# Side-chain changes in a nanobody against ribosomal protein bS20

The surface that this nanobody covered was a largely helical face of bS20, a protein of the bacterial small ribosomal subunit. It mixed nonpolar and aromatic side chains with charged ones, notably lysines.

Target sequence: MANTKTAKKQILVSRRNQERNVHFKTMLKTSIKKARTAMAGEDKEAAKAALDAAVKRIYKSATKRLIKKQNASRKVSRLMLAFNRQFGEKAEA

Starting nanobody: QVQLVESVGGLVQPGDSLRLSCAASGPTSSIFATAWFRQVPGKEREFVSHILAFGTTKYADSVEGRFTISRDSAKRTVYLQMNTLAPEDTAAYYCAARQGFSLNLEYEEEWDSWGQGTLVTVSS

Predicted starting complex, target first:
Amino acid sequence: MANTKTAKKQILVSRRNQERNVHFKTMLKTSIKKARTAMAGEDKEAAKAALDAAVKRIYKSATKRLIKKQNASRKVSRLMLAFNRQFGEKAEA
Amino acid sequence: QVQLVESVGGLVQPGDSLRLSCAASGPTSSIFATAWFRQVPGKEREFVSHILAFGTTKYADSVEGRFTISRDSAKRTVYLQMNTLAPEDTAAYYCAARQGFSLNLEYEEEWDSWGQGTLVTVSS
């Protein structure tokens, strides 16, 4: 059997990392939900602020490698499309 | 689809200030980032500064402390305030916009839309 003291230290470090990651992932999900909820309303300025906050959270999550770059890109694209569908700039060409 | 128009540059003396503007039109709500690059003839375009949709900014080491990027969202315009200009700042300055997410914004190939460029000359 390998060194038991080293194995116990690795378990403690791994547990701390998992708890931190769950916290960040929960905050990301909450921020995205808040943005989508605001987009369902009529206040464009509130929805824009919520969109920016969600995009910022997605950006931070990608820089911390909590989500892959492709996943971050898809999340941002879907949020921006949803915002434009609800409040989009019309008649501009 | 996003279109960018830079302000007229100019000829200035060392130590002077100049403010450039970049007006955007089209689907500007999808812009993730706006940047300034500059190019001396015979060299590649050099990153100068960017501003993200949520307000975070970044500067090249050569301009940090002297240049400031800002945005007026109501006017759909991004500004570059250039202070303490020196002859080495002489270049064509380009505005660029990116509509999609990226973590590699210092590379010119990451940008979707470009202005036509504006010349800034700092005499010696």

Residues are numbered sequentially along each chain, without an antibody numbering scheme. All structures and binding outcomes here came from computation, and none was measured.

At the start, the binder's Phe32 (CDR1), Leu52 and Phe54 (CDR2), and Phe101 and Leu103 (CDR3) gathered around the target's Tyr59. Each mutant was built from and compared with the baseline, the best design up to that point.

## A53T

What A53T did to predicted binding was strengthen it. In CDR2, Ala53 had only grazed the target's Asp52, whereas threonine hydrogen-bonded to both Asp52 and Lys48. Its hydroxyl can donate and accept hydrogen bonds, which probably suited this charged pair. The mutant became the baseline.

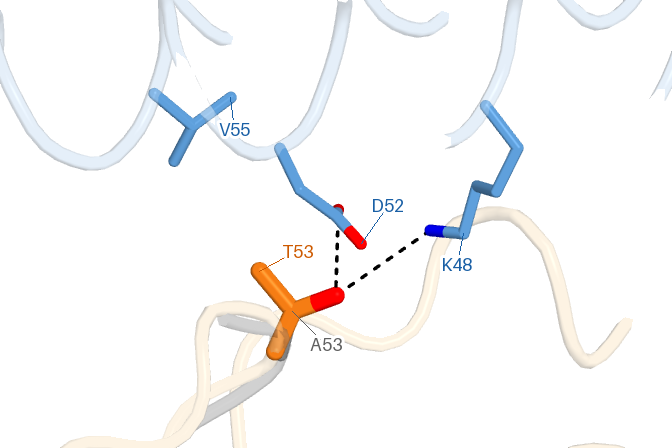
A53T beside the target's Lys48, Asp52 and Val55, with the old side chain gray, the new one orange and target residues blue. Only one of the repeated predictions is pictured each time, with dashes for its possible hydrogen bonds; the text goes by what most predictions agree on, which may be fewer bonds.

## T28I + F101Y

Predicted engagement of the target fell sharply with T28I + F101Y, and no reliable pose emerged. Thr28 in CDR1 had made no lasting contact, but Phe101 had nestled among the target's Tyr59, Ala62, Ala72, Ser73 and Val76. An added hydroxyl may fit that mostly nonpolar patch poorly, although the two changes were not separated.

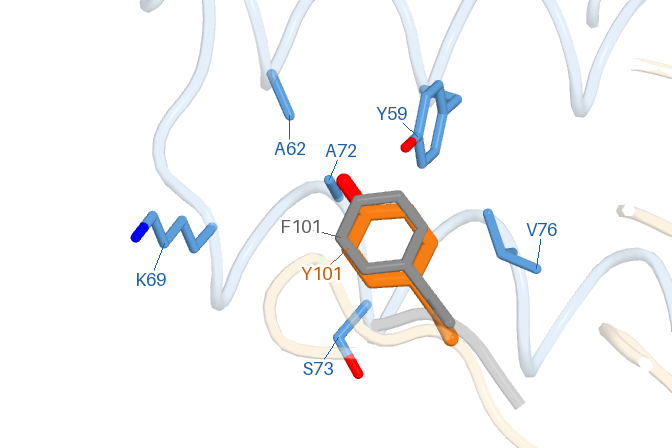
F101Y among the target's Tyr59, Ala62, Ala72, Ser73 and Val76.

## F32Y + L52F

With F32Y + L52F in place, the modelled binder fell far short of the baseline. Phe32 had rested against the target's Val55 and Tyr59, and Leu52 against Tyr59. Both replacements were larger and might have crowded that tyrosine, but the mutant could not be placed reliably enough to tell.

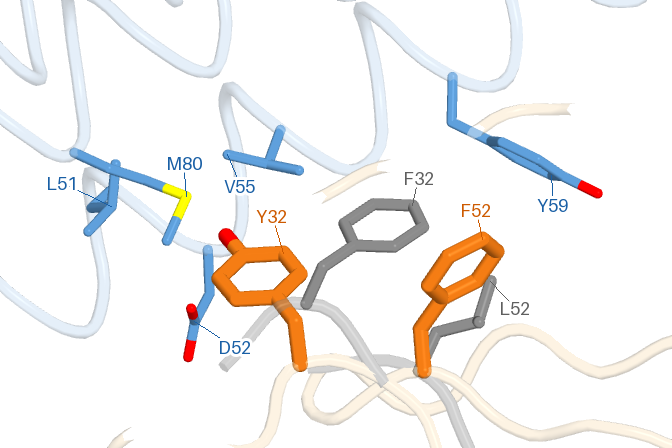
F32Y and L52F near the target's Val55, Tyr59 and Met80.

## S30R + E106D

For S30R + E106D, the prediction was about the same affinity. In CDR1, Ser30 had brushed the target's Met80 and Asn84, and arginine merely brushed Ser77, Met80 and Leu81. Neither acid at CDR3 position 106 made steady contact. The binder's Ser29 lost its packing against the target's Phe83, and Thr53 its hydrogen bond to Asp52, at no evident net cost. The baseline stood.

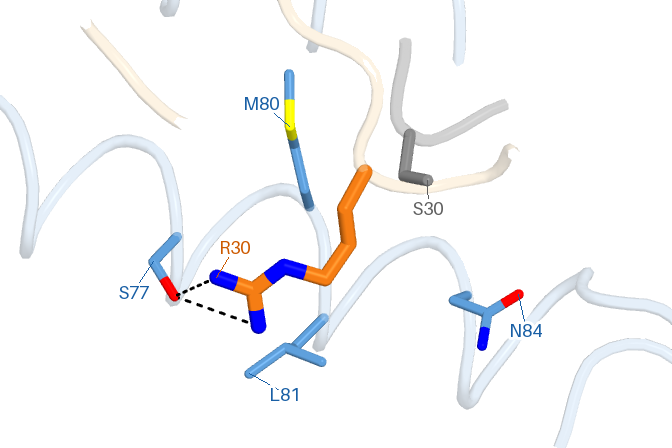
S30R near the target's Ser77, Met80, Leu81 and Asn84.

## T28H + F54E

With T28H + F54E, predicted binding was much weaker than for the baseline. His28 only skimmed the target's Glu89. Phe54 had lain across Asp52, Val55, Lys56 and Tyr59, and glutamate kept the first three but lost the tyrosine. Removing a ring and putting negative charge beside Asp52 plausibly hurt. The Ser29–Phe83 contact and Thr53–Asp52 bond also disappeared.

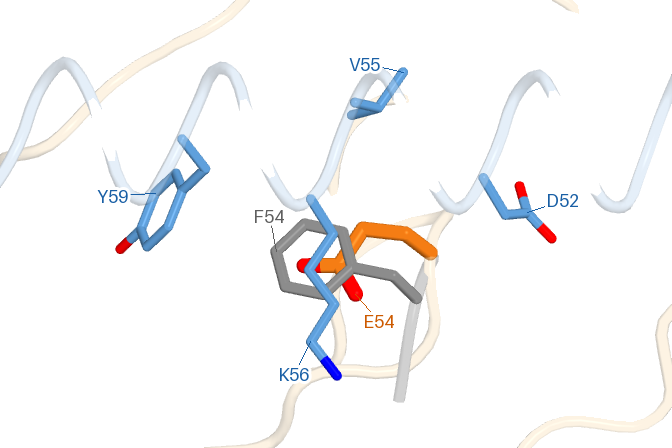
F54E against the target's Asp52, Val55, Lys56 and Tyr59.

## N104G

Given N104G, the binder was expected to bind about equally well. Asn104 in CDR3 had made only glancing contact with the target's Lys69, and glycine made no steady contact. The side chain apparently contributed little, and the change was not kept.

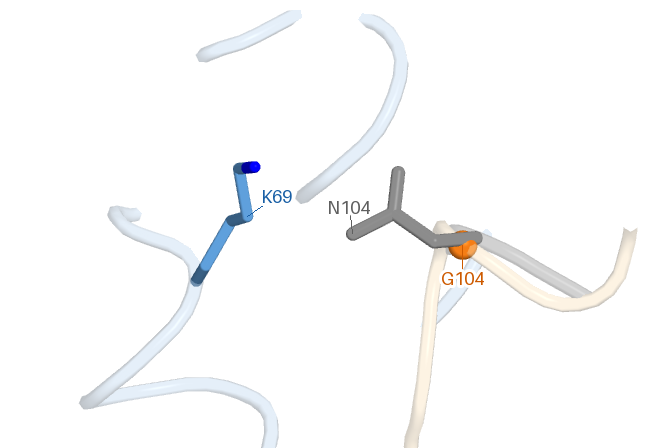
N104G near the target's Lys69.

## P27E + F101Y

P27E + F101Y greatly weakened predicted binding and left the pose uncertain. Pro27 in CDR1 had lightly touched the target's Glu89, so glutamate there risked repulsion as well as a looser loop. F101Y again altered the ring lying between the target's Tyr59 and Val76. Either change could have been responsible.

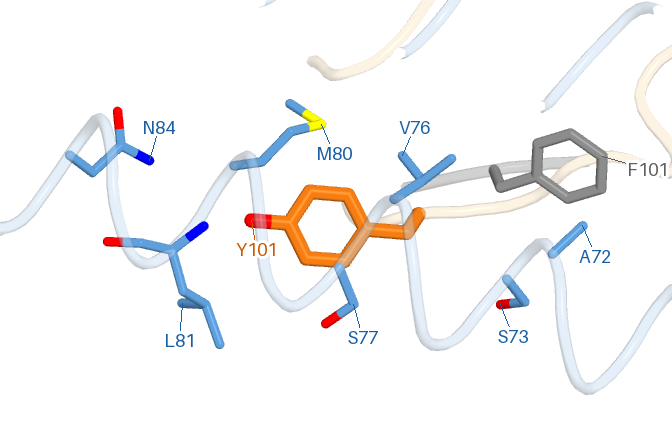
F101Y with the target's Ala72, Ser73, Val76 and Met80.

## S30R + N104G

Modelled engagement by the S30R + N104G mutant stayed about level. Arg30 now hydrogen-bonded to the target's Ser77, while Gly104 gave up the faint contact with Lys69. The Ser29–Phe83 contact and Thr53–Asp52 bond were lost, perhaps offsetting the new bond. The baseline remained.

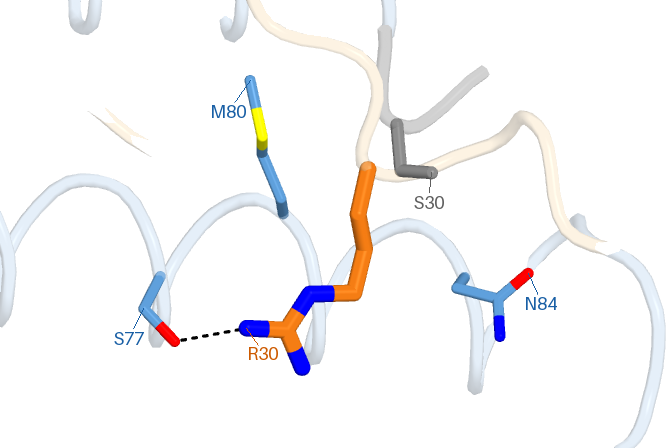
S30R beside the target's Ser77, Met80 and Asn84.

## T53E

With T53E in place, the binder was predicted to underperform the baseline by a wide margin. Threonine had hydrogen-bonded to the target's Lys48 and Asp52. Glutamate formed a salt bridge with Lys48 but lost Asp52, and the binder's Ser29 left Phe83. Repulsion from the neighbouring aspartate probably outweighed the bridge, so both charges of such a pair need considering.

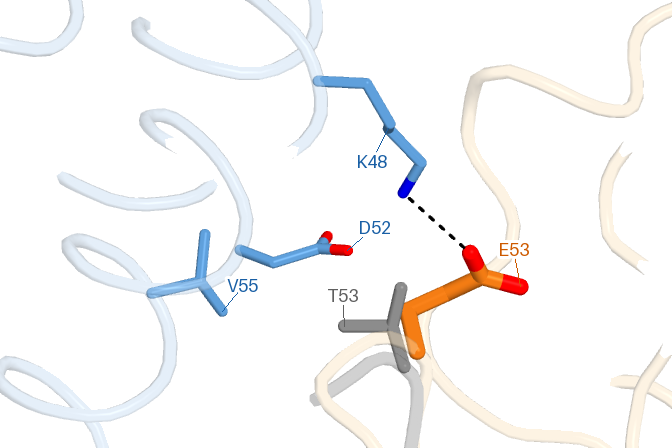
T53E beside the target's Lys48, Asp52 and Val55.

## T34M

The forecast for T34M was essentially unchanged affinity. Neither threonine nor methionine at this CDR1 position held any contact with the target. The binder's Ser30 settled against the target's Met80 without apparent benefit, and the change was dropped.

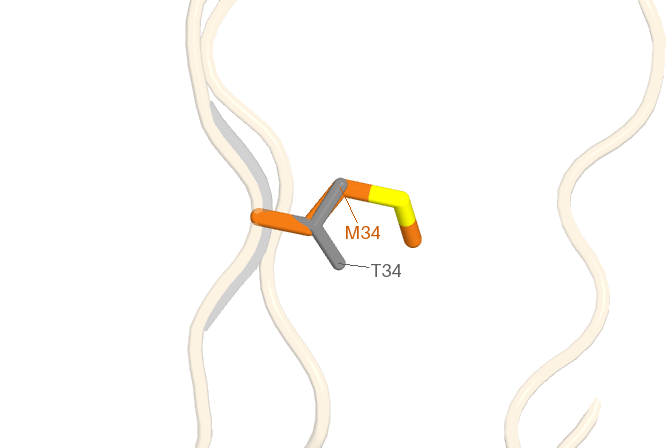
T34M, with no target residue close enough to be drawn.

## L52K + F101R

With L52K + F101R, computed binding was far weaker, and no dependable pose was found. Leu52 and Phe101 had both pressed against the target's Tyr59. Two positive charges were probably costly to bury on this largely nonpolar surface, which was already flanked by lysines.

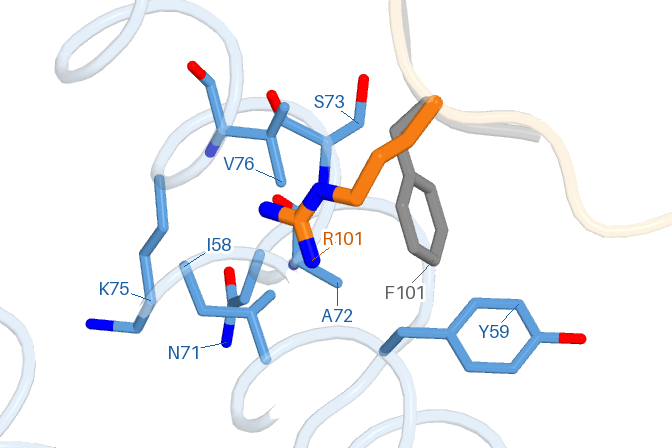
F101R, laid onto the earlier design's pose, near the target's Tyr59, Ala72, Ser73 and Val76.

## S30R + W111Y

Once S30R + W111Y was made, the binder was predicted to bind better. Arg30 only grazed the target's Ser77 and Met80, and neither aromatic residue at CDR3 position 111 made steady contact. The Ser29–Phe83 contact and Thr53–Asp52 bond were lost, so the contacts did not explain the gain.

Earlier S30R mutants had been neutral, which hinted at an indirect role for Tyr111, but W111Y was never tested alone. Both changes entered the baseline, in which Thr53 now leaned on the target's Met80.

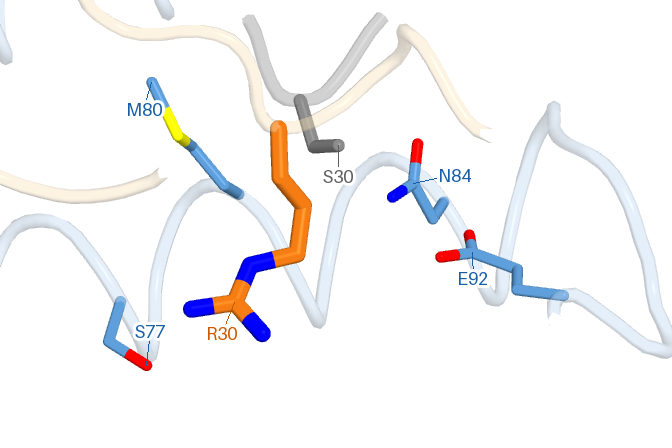
S30R near the target's Ser77, Met80, Asn84 and Glu92.

## T53R + F101Y

What T53R + F101Y did to predicted binding was weaken it severely, leaving no trustworthy pose. A long, charged arginine replaced the compact threonine next to the target's Met80, and Phe101 again acquired a hydroxyl in the patch around Ala72 and Val76. Both could have disturbed nonpolar packing.

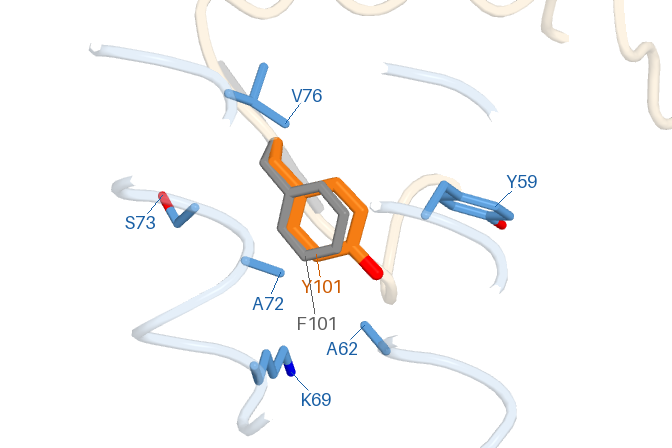
F101Y among the target's Tyr59, Ala62, Lys69, Ala72 and Val76.

## G26D + F32N

Predicted engagement dropped steeply for G26D + F32N, and the pose was unresolved. Gly26 in CDR1 had just reached the target's Glu89, which aspartate might repel. Phe32 had covered Val55, Tyr59 and Val76 in this baseline, a surface that a small, polar asparagine would probably cover poorly.

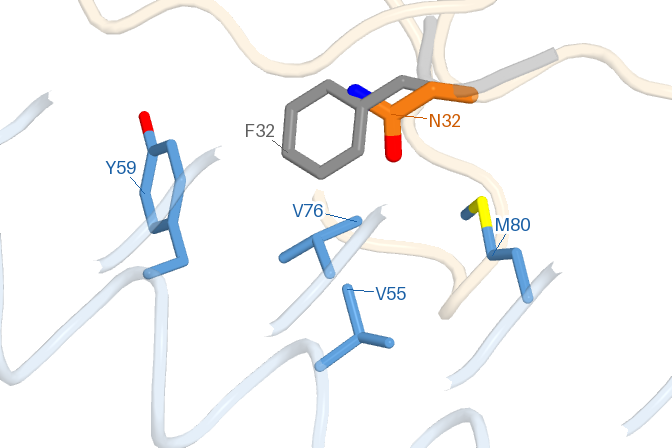
F32N, laid onto the earlier design's pose, near the target's Val55, Tyr59, Val76 and Met80.

## S29F + S102E

With S29F + S102E in place, the modelled binder outperformed the baseline. In CDR1, Ser29 had touched and hydrogen-bonded to the target's Asn84, while phenylalanine spread over Met80, Leu81 and Asn84. In CDR3, Ser102 had only skimmed Tyr59, while glutamate formed a salt bridge with Lys69.

Both nonpolar burial and charge pairing were plausible sources of the gain, though their shares were unknown. Both changes were carried forward.

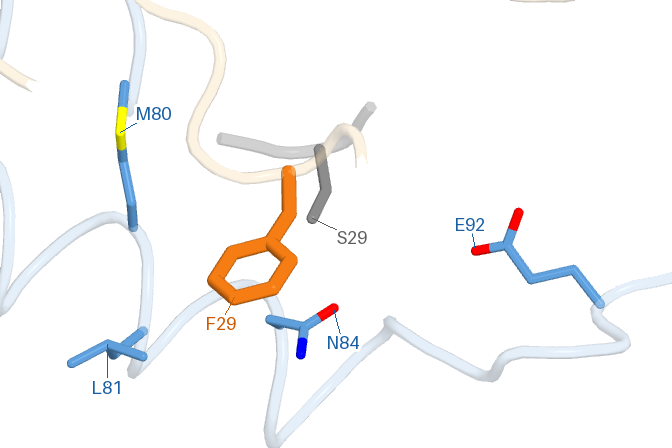
S29F against the target's Met80, Leu81 and Asn84.

## R30Y

For R30Y, the prediction was a loss of affinity. Arg30 had brushed the target's Met80 and Leu81, whereas tyrosine lay against Lys48, Leu51 and Met80 and hydrogen-bonded to Asp52. The binder's Pro27 also gained contact with Ala91, and Leu103 with Lys69.

However, the binder's Phe29 came away from Met80 and Leu81. The new ring may have displaced more valuable packing than it supplied, so Arg30 stayed.

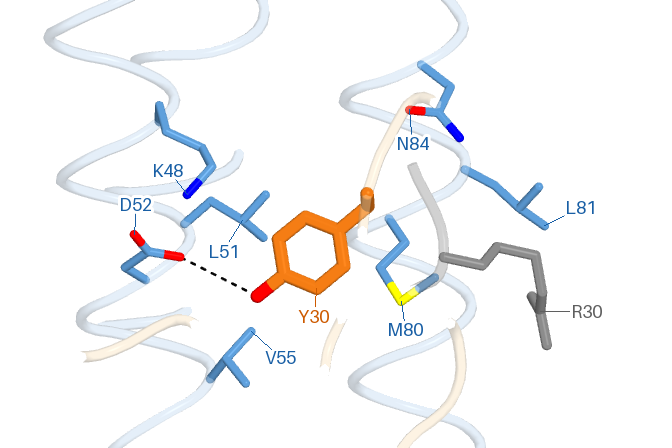
R30Y among the target's Lys48, Leu51, Asp52, Met80 and Leu81.

## F29S + F101Y

With F29S + F101Y, predicted binding was far below the baseline's. Serine at 29 regained its hydrogen bond to the target's Asn84 but gave up Met80 and Leu81. Tyr101 kept Tyr59, Ala72, Ser73 and Val76 but lost Ala62 and Lys69, and the binder's Phe32 shifted from Val55 to Val76. Every mutant containing F101Y had fared very poorly, which cast suspicion on the hydroxyl, though another change always accompanied it.

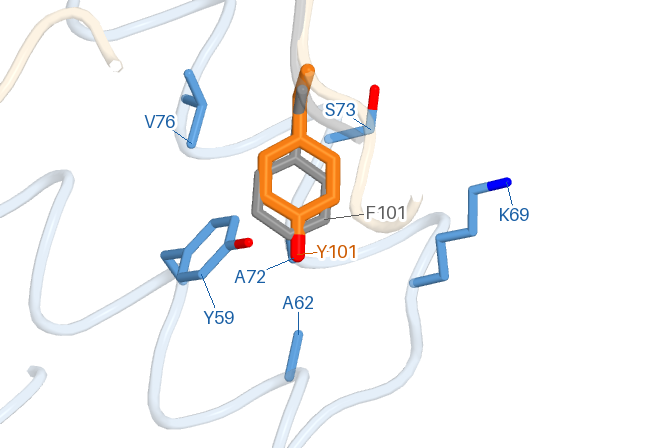
F101Y beside the target's Tyr59, Ala62, Lys69, Ala72, Ser73 and Val76.

## F101V + E102W

Given F101V + E102W, the binder was expected to bind much worse. Valine reached only the target's Ala72 and Val76, losing Tyr59, Ala62, Lys69 and Ser73. Trp102 rested against Lys69 but could not replace the salt bridge, and the binder's Leu103 lost Ala62. Valine was probably too small for the patch, although the lost charge pair may also have mattered.

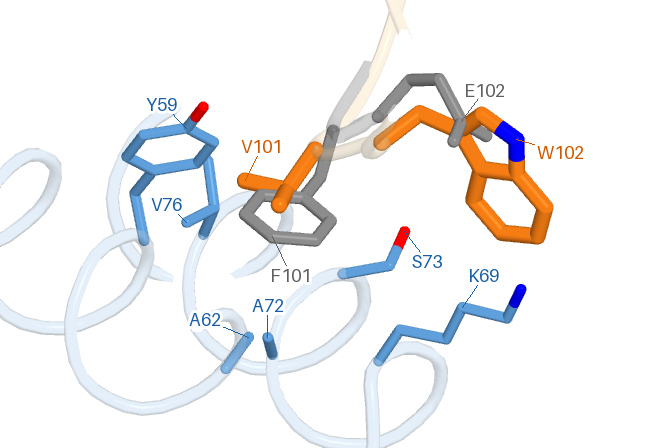
F101V and E102W near the target's Tyr59, Lys69, Ala72 and Val76.

## The resulting design and what bS20 asks of a binder

The best design carried S29F + S30R + A53T + S102E + W111Y. It was predicted to bind far better than the starting nanobody, with a confidently modelled interface.

Final sequence: QVQLVESVGGLVQPGDSLRLSCAASGPTFRIFATAWFRQVPGKEREFVSHILTFGTTKYADSVEGRFTISRDSAKRTVYLQMNTLAPEDTAAYYCAARQGFELNLEYEEEYDSWGQGTLVTVSS

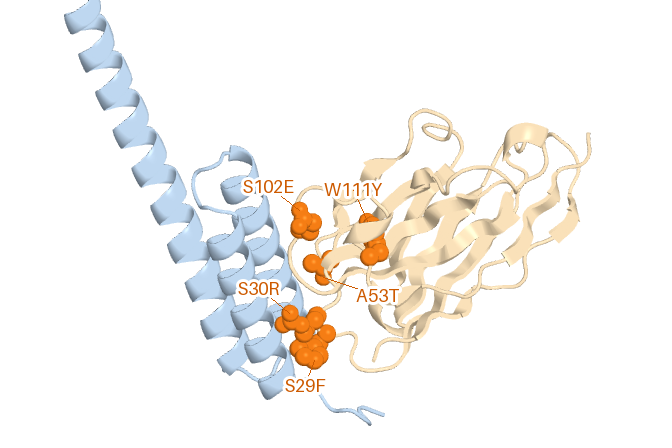
The whole final complex, with the target pale blue, the binder pale orange and the side chains that differ from the start as orange spheres.

The predictions favored a nonpolar cluster around the target's Tyr59, made of the binder's Phe32, Leu52, Phe54, Phe101 and Leu103. Phe101 had the broadest reach, extending across Ala62, Ala72 and Val76. Around this core, they favored phenylalanine at binder position 29 over the target's Met80 and Leu81, glutamate at 102 facing Lys69, and a compact, uncharged threonine at 53. Arg30 and Tyr111 were favored together for reasons that remained unclear, while the changes tried at 34, 104 and 106 mattered little.

The predictions argued against adding charge or hydroxyls to the core, or resizing its side chains, though that evidence came from paired changes. They also disfavored acids near the target's Asp52, and a ring at binder position 30 that came at the expense of Phe29's packing.